A tyrosine on one strand of the target, able both to pack and to hydrogen bond, marks the site where a 90-residue minibinder lies. The target is an HTH hxlR-type domain-containing protein from Bacillota. Nothing here comes from an assay: the structures and all effects on binding are a model's predictions.

Target: MAKLKREYTCSLLLTMDLVGGKWKLLILWHIMHGDNRFSLLQKGIPDITEKMLTTQLREMELTGLIYRTVICEKPLNVHYAISEQYPQLNILVDSLCDFSKLYGEKNNIIVND

Starting binder: SKLTDQDVRYQLYNNRYLVRYFRKKLAKLKKGELTEAQKQDLIGRAKNAIEDLEAIIRALPGDERFPEAYEEFKSLRDFFKSALEALEAS

Backbone model:
Amino acid sequence: MAKLKREYTCSLLLTMDLVGGKWKLLILWHIMHGDNRFSLLQKGIPDITEKMLTTQLREMELTGLIYRTVICEKPLNVHYAISEQYPQLNILVDSLCDFSKLYGEKNNIIVND
Amino acid sequence: SKLTDQDVRYQLYNNRYLVRYFRKKLAKLKKGELTEAQKQDLIGRAKNAIEDLEAIIRALPGDERFPEAYEEFKSLRDFFKSALEALEAS
Repeated sequence: MAKLKREYTCSLLLTMDLVGGKWKLLILWHIMHGDNRFSLLQKGIPDITEKMLTTQLREMELTGLIYRTVICEKPLNVHYAISEQYPQLNILVDSLCDFSKLYGEKNNIIVND
Repeated sequence: SKLTDQDVRYQLYNNRYLVRYFRKKLAKLKKGELTEAQKQDLIGRAKNAIEDLEAIIRALPGDERFPEAYEEFKSLRDFFKSALEALEAS
């Protein structure tokens, strides 16, 4: 469970606490591309457990990377959104995808997004 | 439910991003540059976007507090409906 420190010796250590691990960048990518509900995220990331997805979403909400909207309470309908506070986050995710596609092209790894 | 100004802003921000993403993909569709797998993925995403926008439209009080946002959400939904038609016709 990642709580942010008050001081970091390197900016990339803060980056890893914000979006590190197996799941956070994947979740952000899916939210950016319309998988903005819990059930859609589960379908888009079939290997993630329900408990893990809950934890990852709460951590990113706490750090302000995503925003949670209750559209309707009965039945409960909740949408997640990328925070507009950090427009660089959308750019970061897109850039990581572009890098991975270039790497895959040069190394015969198929990327089908 | 009662959506806040912040709720509305974040929903618009994210749907505007998704529209820009779809515009790039639709340009590739016109050039014949999308695979069948990519088209099916976009069809699913368009259907989900329409469903989500209709939920937002139902949650807003029409023209009462957010008249400009209400019209924009309807315009965004109509964009995804048109995108879906184009993808399904290809």

Each step makes replacements in the baseline, the best binder so far.

We begin with Y13->H in the binder's first helix, where the tyrosine packs on target E84 and hydrogen bonds to N90. The variant shows unchanged predicted binding. Histidine keeps the packing but loses the bond, which seems dispensable here.

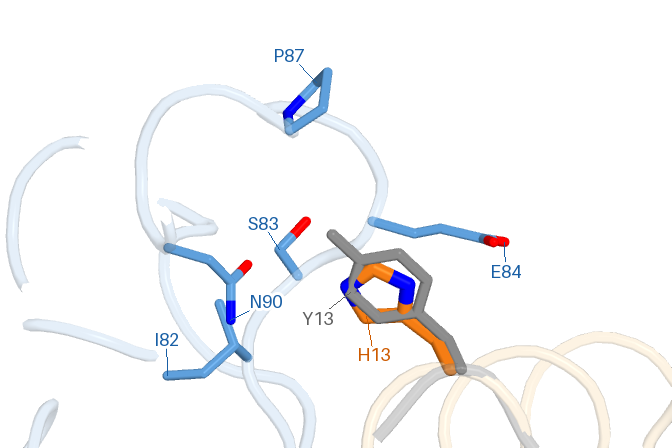
Y13->H near target E84 and N90, with the old side chain gray, the new one orange and target residues blue. Dashes in these pictures mark polar contacts in a single prediction; a bond that most other predictions lack is treated as absent in the text.

One turn along, Y17->F alters a ring that packs on target M32 and N90 and hydrogen bonds to D94. The modelled complex binds about as tightly as the baseline. Phenylalanine retains the packing, suggesting that the lost hydroxyl adds little.

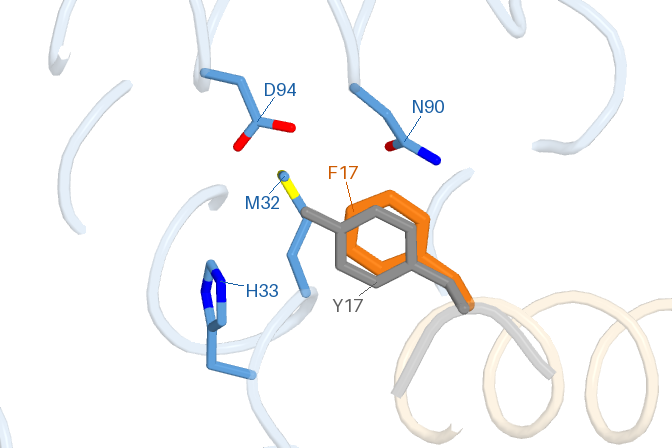
Y17->F near target M32, N90 and D94.

In the binder's second helix, G44->Y replaces a glycine with no steady target contact. If we introduce it, we see tighter predicted binding. The ring packs on target K43, probably helped by the lysine's long hydrocarbon stem; tyrosine also suits a helix better than glycine. Y44 joins the baseline.

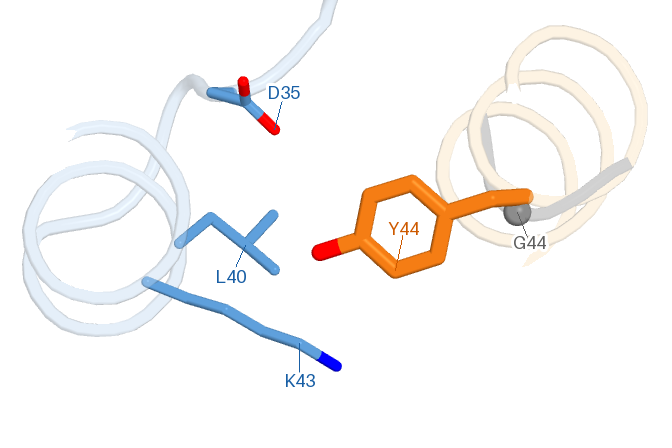
G44->Y near target D35, L40 and K43.

Y17->W enlarges the binder ring that meets target M32, N90 and D94. Here, predicted binding stays about where it was. Tryptophan packs on M32 and N90 without bonding to D94, so extra area apparently buys nothing.

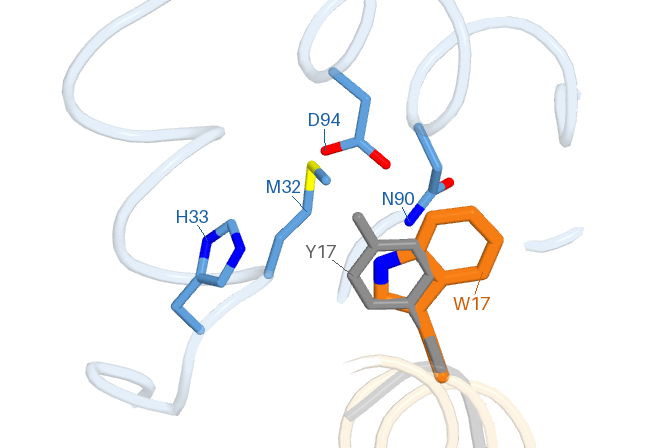
Y17->W near target M32, N90 and D94.

Next come Q6->W and L18->S in the first helix, where glutamine packs on target Y67 and leucine on target H33. The prediction: no real change in binding. Both new residues keep those partners, though opposing effects could be hidden within the pair.

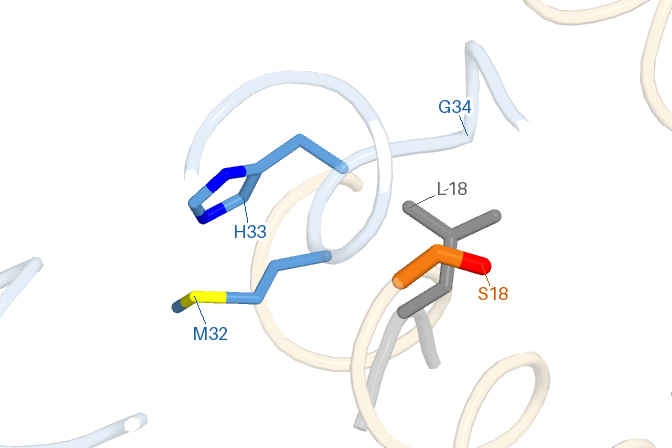
L18->S near target M32, H33 and G34.

I56->V shortens a second-helix residue that packs on target H79. The variant shows essentially unchanged computed binding. Valine only grazes target I71 and H79, so the original packing probably contributes little.

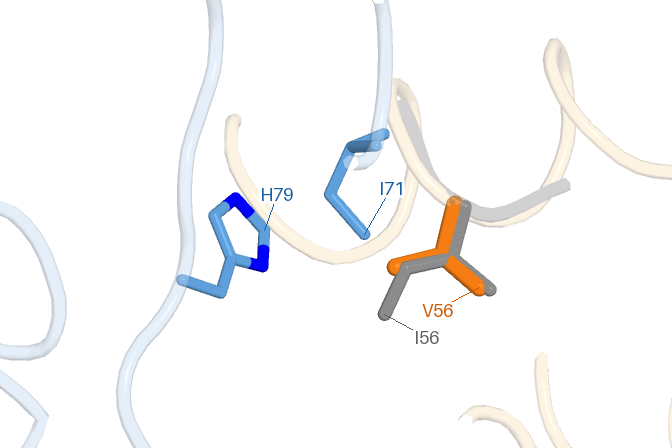
I56->V near target I71 and H79.

N48->W and D52->L come together on the same helix. The asparagine packs on target L40; the aspartate hydrogen bonds to target N36, forms a salt bridge with R37 and packs on H79. This complex is predicted to bind less tightly than the baseline. Tryptophan packs on R37 and L40, and leucine on I71 and H79, but the polar links disappear. Their loss or the added bulk may be responsible, and we cannot separate the replacements.

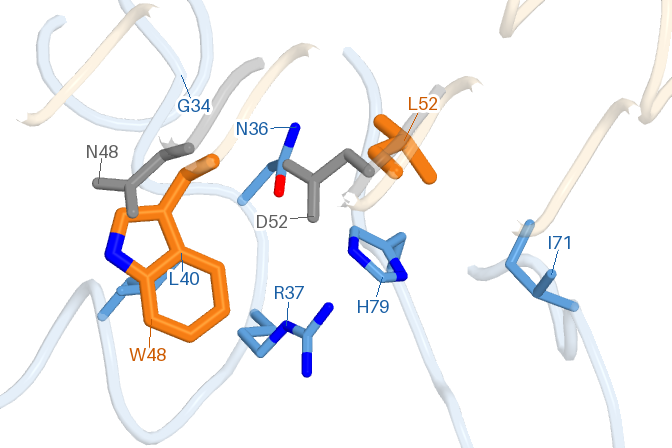
N48->W and D52->L near target N36, R37, L40, I71 and H79.

S1->K changes the binder's tip, which hydrogen bonds to the backbone of target V70 and I71, while A55->M extends a second-helix residue that only brushes target I71 and N77. With both, we see looser predicted binding. Lysine packs on target E73 and methionine on N77, perhaps a poor exchange for the serine's backbone bonds.

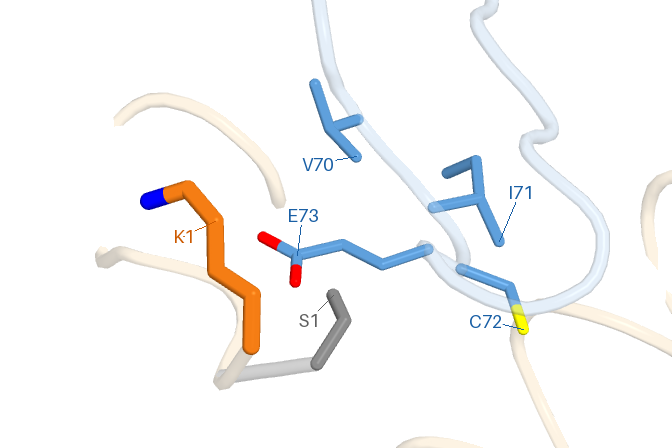
S1->K near target V70, I71 and E73.

N48->S shrinks the binder residue resting on target L40. When it comes to this replacement, modelled binding gets worse. Serine scarcely reaches target G34, R37 or L40, suggesting that the position needs enough bulk to pack.

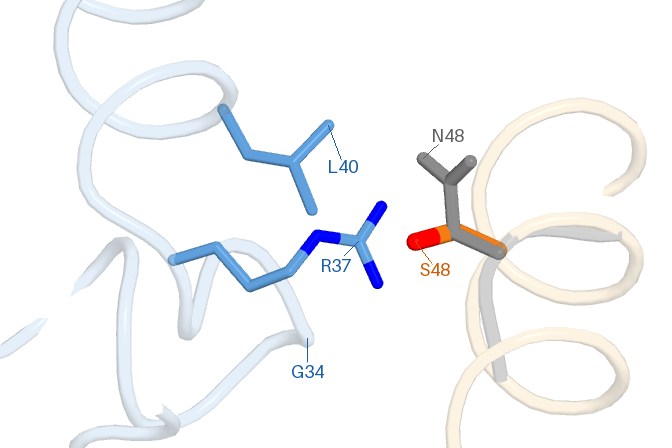
N48->S near target G34, R37 and L40.

R9->H and I56->D alter a first-helix arginine that packs on and forms a salt bridge with target E84, and the isoleucine on target H79. The prediction: a worse binder. Histidine still packs on E84 but offers a hydrogen bond in place of the salt bridge, and aspartate hardly touches target I71 or H79. The lost charge pair, the new negative charge, or both could be costly.

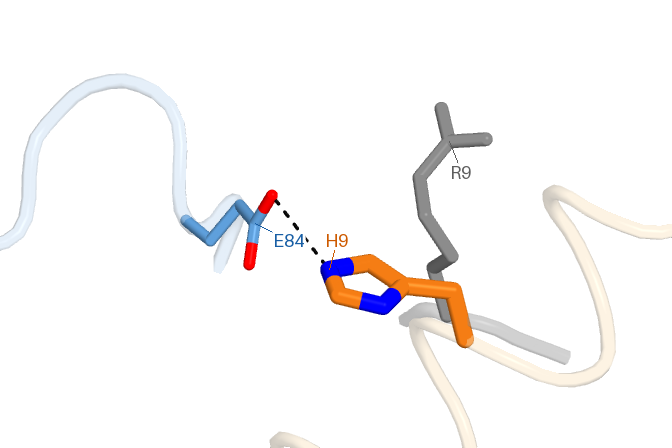
R9->H near target E84.

Y10->H changes a first-helix ring that packs on target Y67, A81, S83 and E84 and hydrogen bonds to S83. The variant shows better predicted binding. Histidine gives up A81 and bonds to the backbone of E84 instead of to S83, while binder Y13 gains packing on target I82, P87 and N90. The smaller ring may let the helix settle more snugly. H10 joins the baseline.

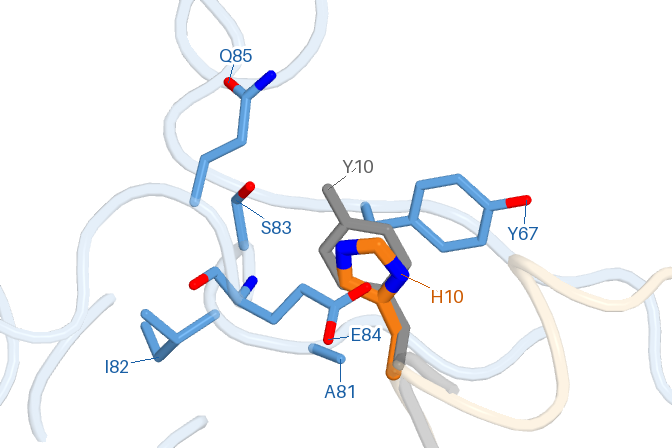
Y10->H near target Y67, A81, S83 and E84.

With H10 in place, we revisit Y17->W, the tyrosine still packing on target M32 and N90 and bonding to D94. The complex is expected to bind about as tightly as the baseline. Again the packing survives and the bond goes, so any of the aromatic rings tried seems to serve.

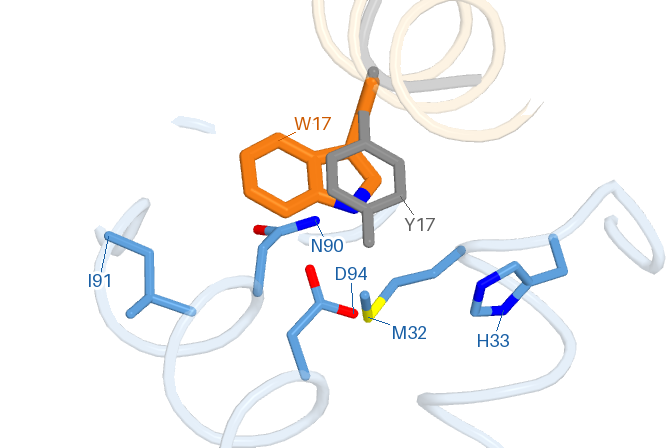
Y17->W in the H10 binder, near target M32, N90 and D94.

D7->W replaces a first-helix aspartate that both packs on and hydrogen bonds to target Y67 and T69. If we introduce it, we see far looser predicted binding. Tryptophan packs on both and on I71, but loses the bonds. Binder L3, N48 and D52 also lose packing, hinting that the large ring disturbs the wider fit.

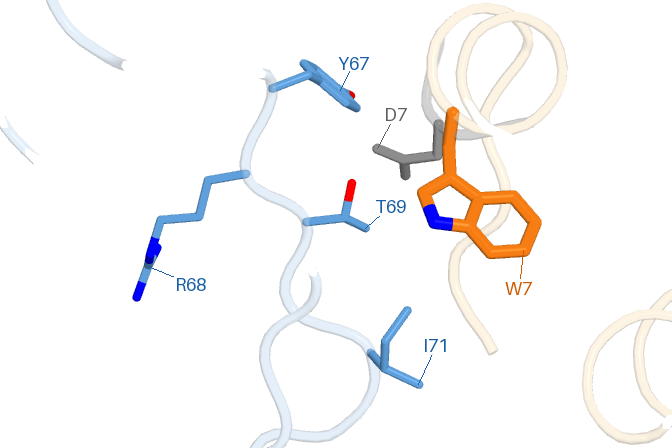
D7->W near target Y67, T69 and I71.

Q6->S and D52->S shorten the glutamine on target Y67 and the aspartate that meets target N36, R37 and H79. For this pair, computed binding gets better. Binder S6 adds a hydrogen bond to its packing on Y67, and S52 bonds to N36 and H79, giving up the R37 salt bridge. Short hydroxyl side chains plausibly suit these polar partners, though neither can be credited alone. Both enter the baseline, in which binder I56 now only skims the target.

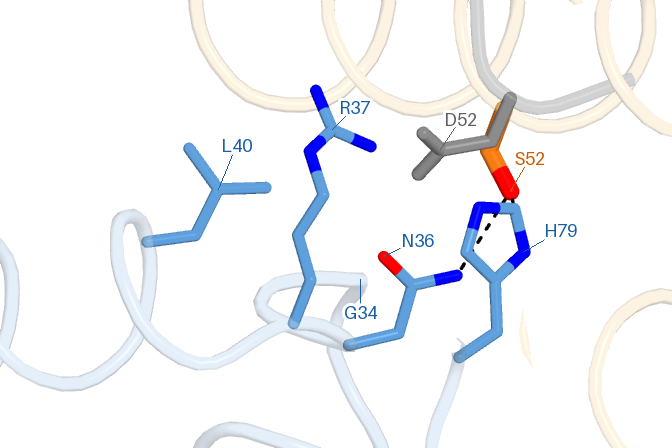
D52->S near target N36, R37 and H79.

D7->L puts a hydrocarbon side chain of similar size in place of the aspartate bonded to target Y67 and T69. The prediction: a worse binder. Leucine packs only on T69. Since tryptophan also lost the hydrogen bonds, they are likely what this position supplies.

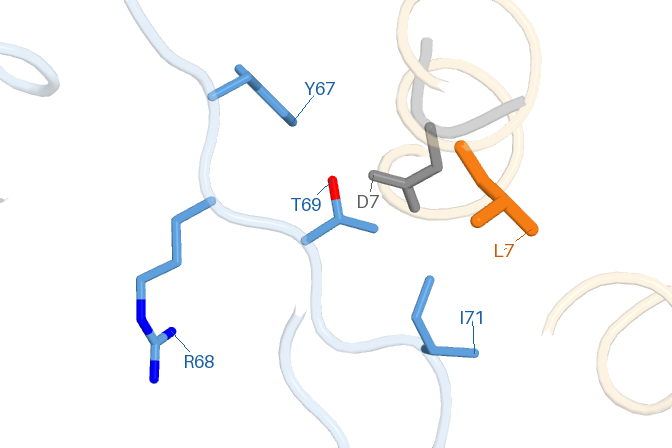
D7->L near target Y67 and T69.

I56->Y enlarges the binder residue skimming target I71 and H79. The variant shows about the same predicted binding. Tyrosine packs on both and hydrogen bonds to H79, but binder L3 loses its packing on I71, which may offset the gain.

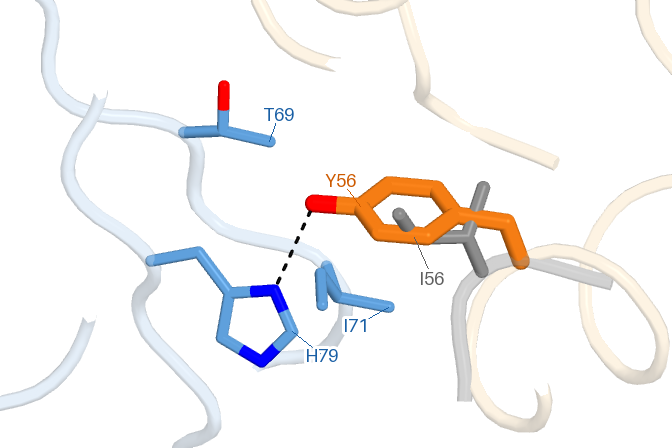
I56->Y near target T69, I71 and H79.

N48->V makes the binder residue on target L40 nonpolar. The modelled complex binds about as tightly as the baseline. Valine keeps the packing that serine lost, suggesting that size counts more than polarity here. Binder Y44 meanwhile switches from target K43 to D35.

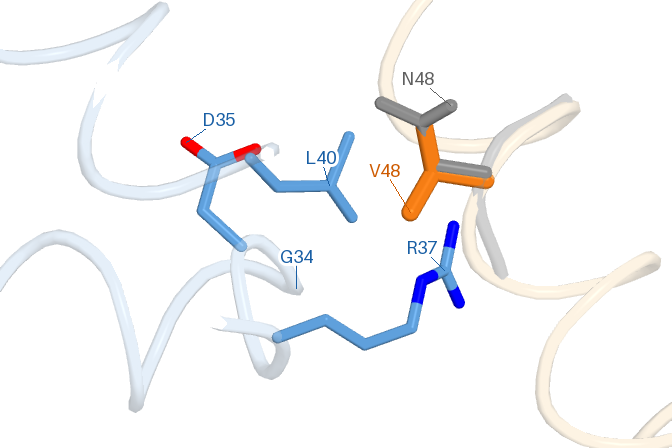
N48->V near target D35, R37 and L40.

L18->S and I56->F change the leucine on target H33 and the isoleucine near target I71 and H79. With both, we see looser predicted binding. Serine now makes only faint contact, while phenylalanine packs on target T69, I71 and H79. Binder H10 trades its bond to the E84 backbone for one to S83, and L3 leaves I71. The contacts do not settle which replacement is responsible.

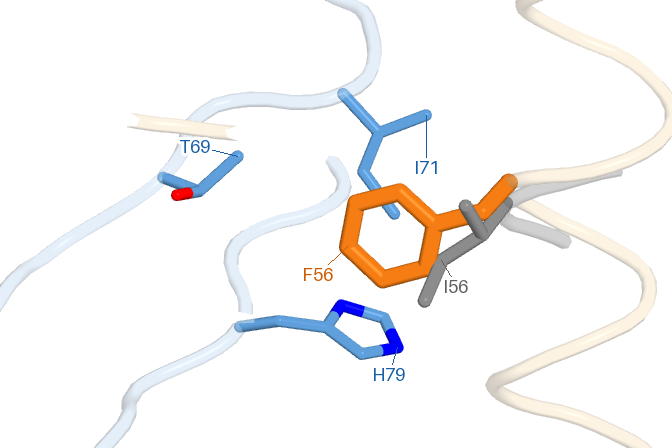
I56->F near target T69, I71 and H79.

The best design overall carries Q6->S, Y10->H, G44->Y and D52->S. It is predicted to bind far better than the start, with a confidently modelled interface.

Final binder: SKLTDSDVRHQLYNNRYLVRYFRKKLAKLKKGELTEAQKQDLIYRAKNAIESLEAIIRALPGDERFPEAYEEFKSLRDFFKSALEALEAS

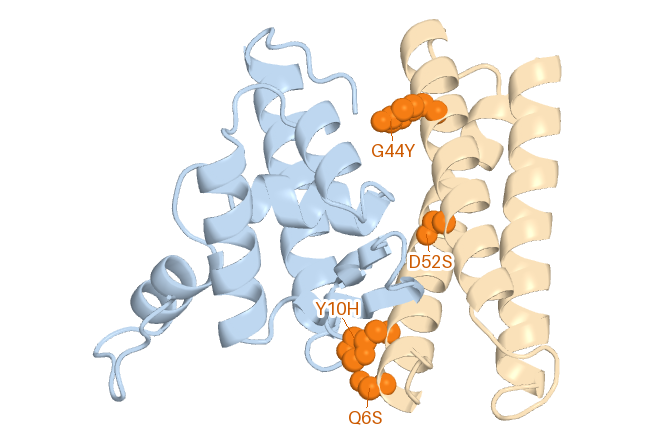
The final complex, with the target pale blue, the binder pale orange and side chains that differ from the start as orange spheres.

For this target, the predictions favor a first helix anchored by aspartate at binder position 7, hydrogen bonding to target Y67 and T69, and by histidine at 10, reaching the backbone of target E84. On the second helix they favor tyrosine at 44, near target K43, and a medium-sized residue such as asparagine or valine at 48, on target L40. Serines at binder 6 and 52, bonding to target Y67 and to N36 and H79, are favored as a pair. Binder position 17 accepts varied aromatic rings against target M32 and N90, and 56 tolerates isoleucine, valine or tyrosine.

The predictions argue against hydrophobic replacements at binder position 7, especially bulky ones, and against shrinking 48 to serine. Evidence from paired replacements also suggests, less firmly, keeping binder S1, R9 and L18 and avoiding large nonpolar residues at 48 and 52 together.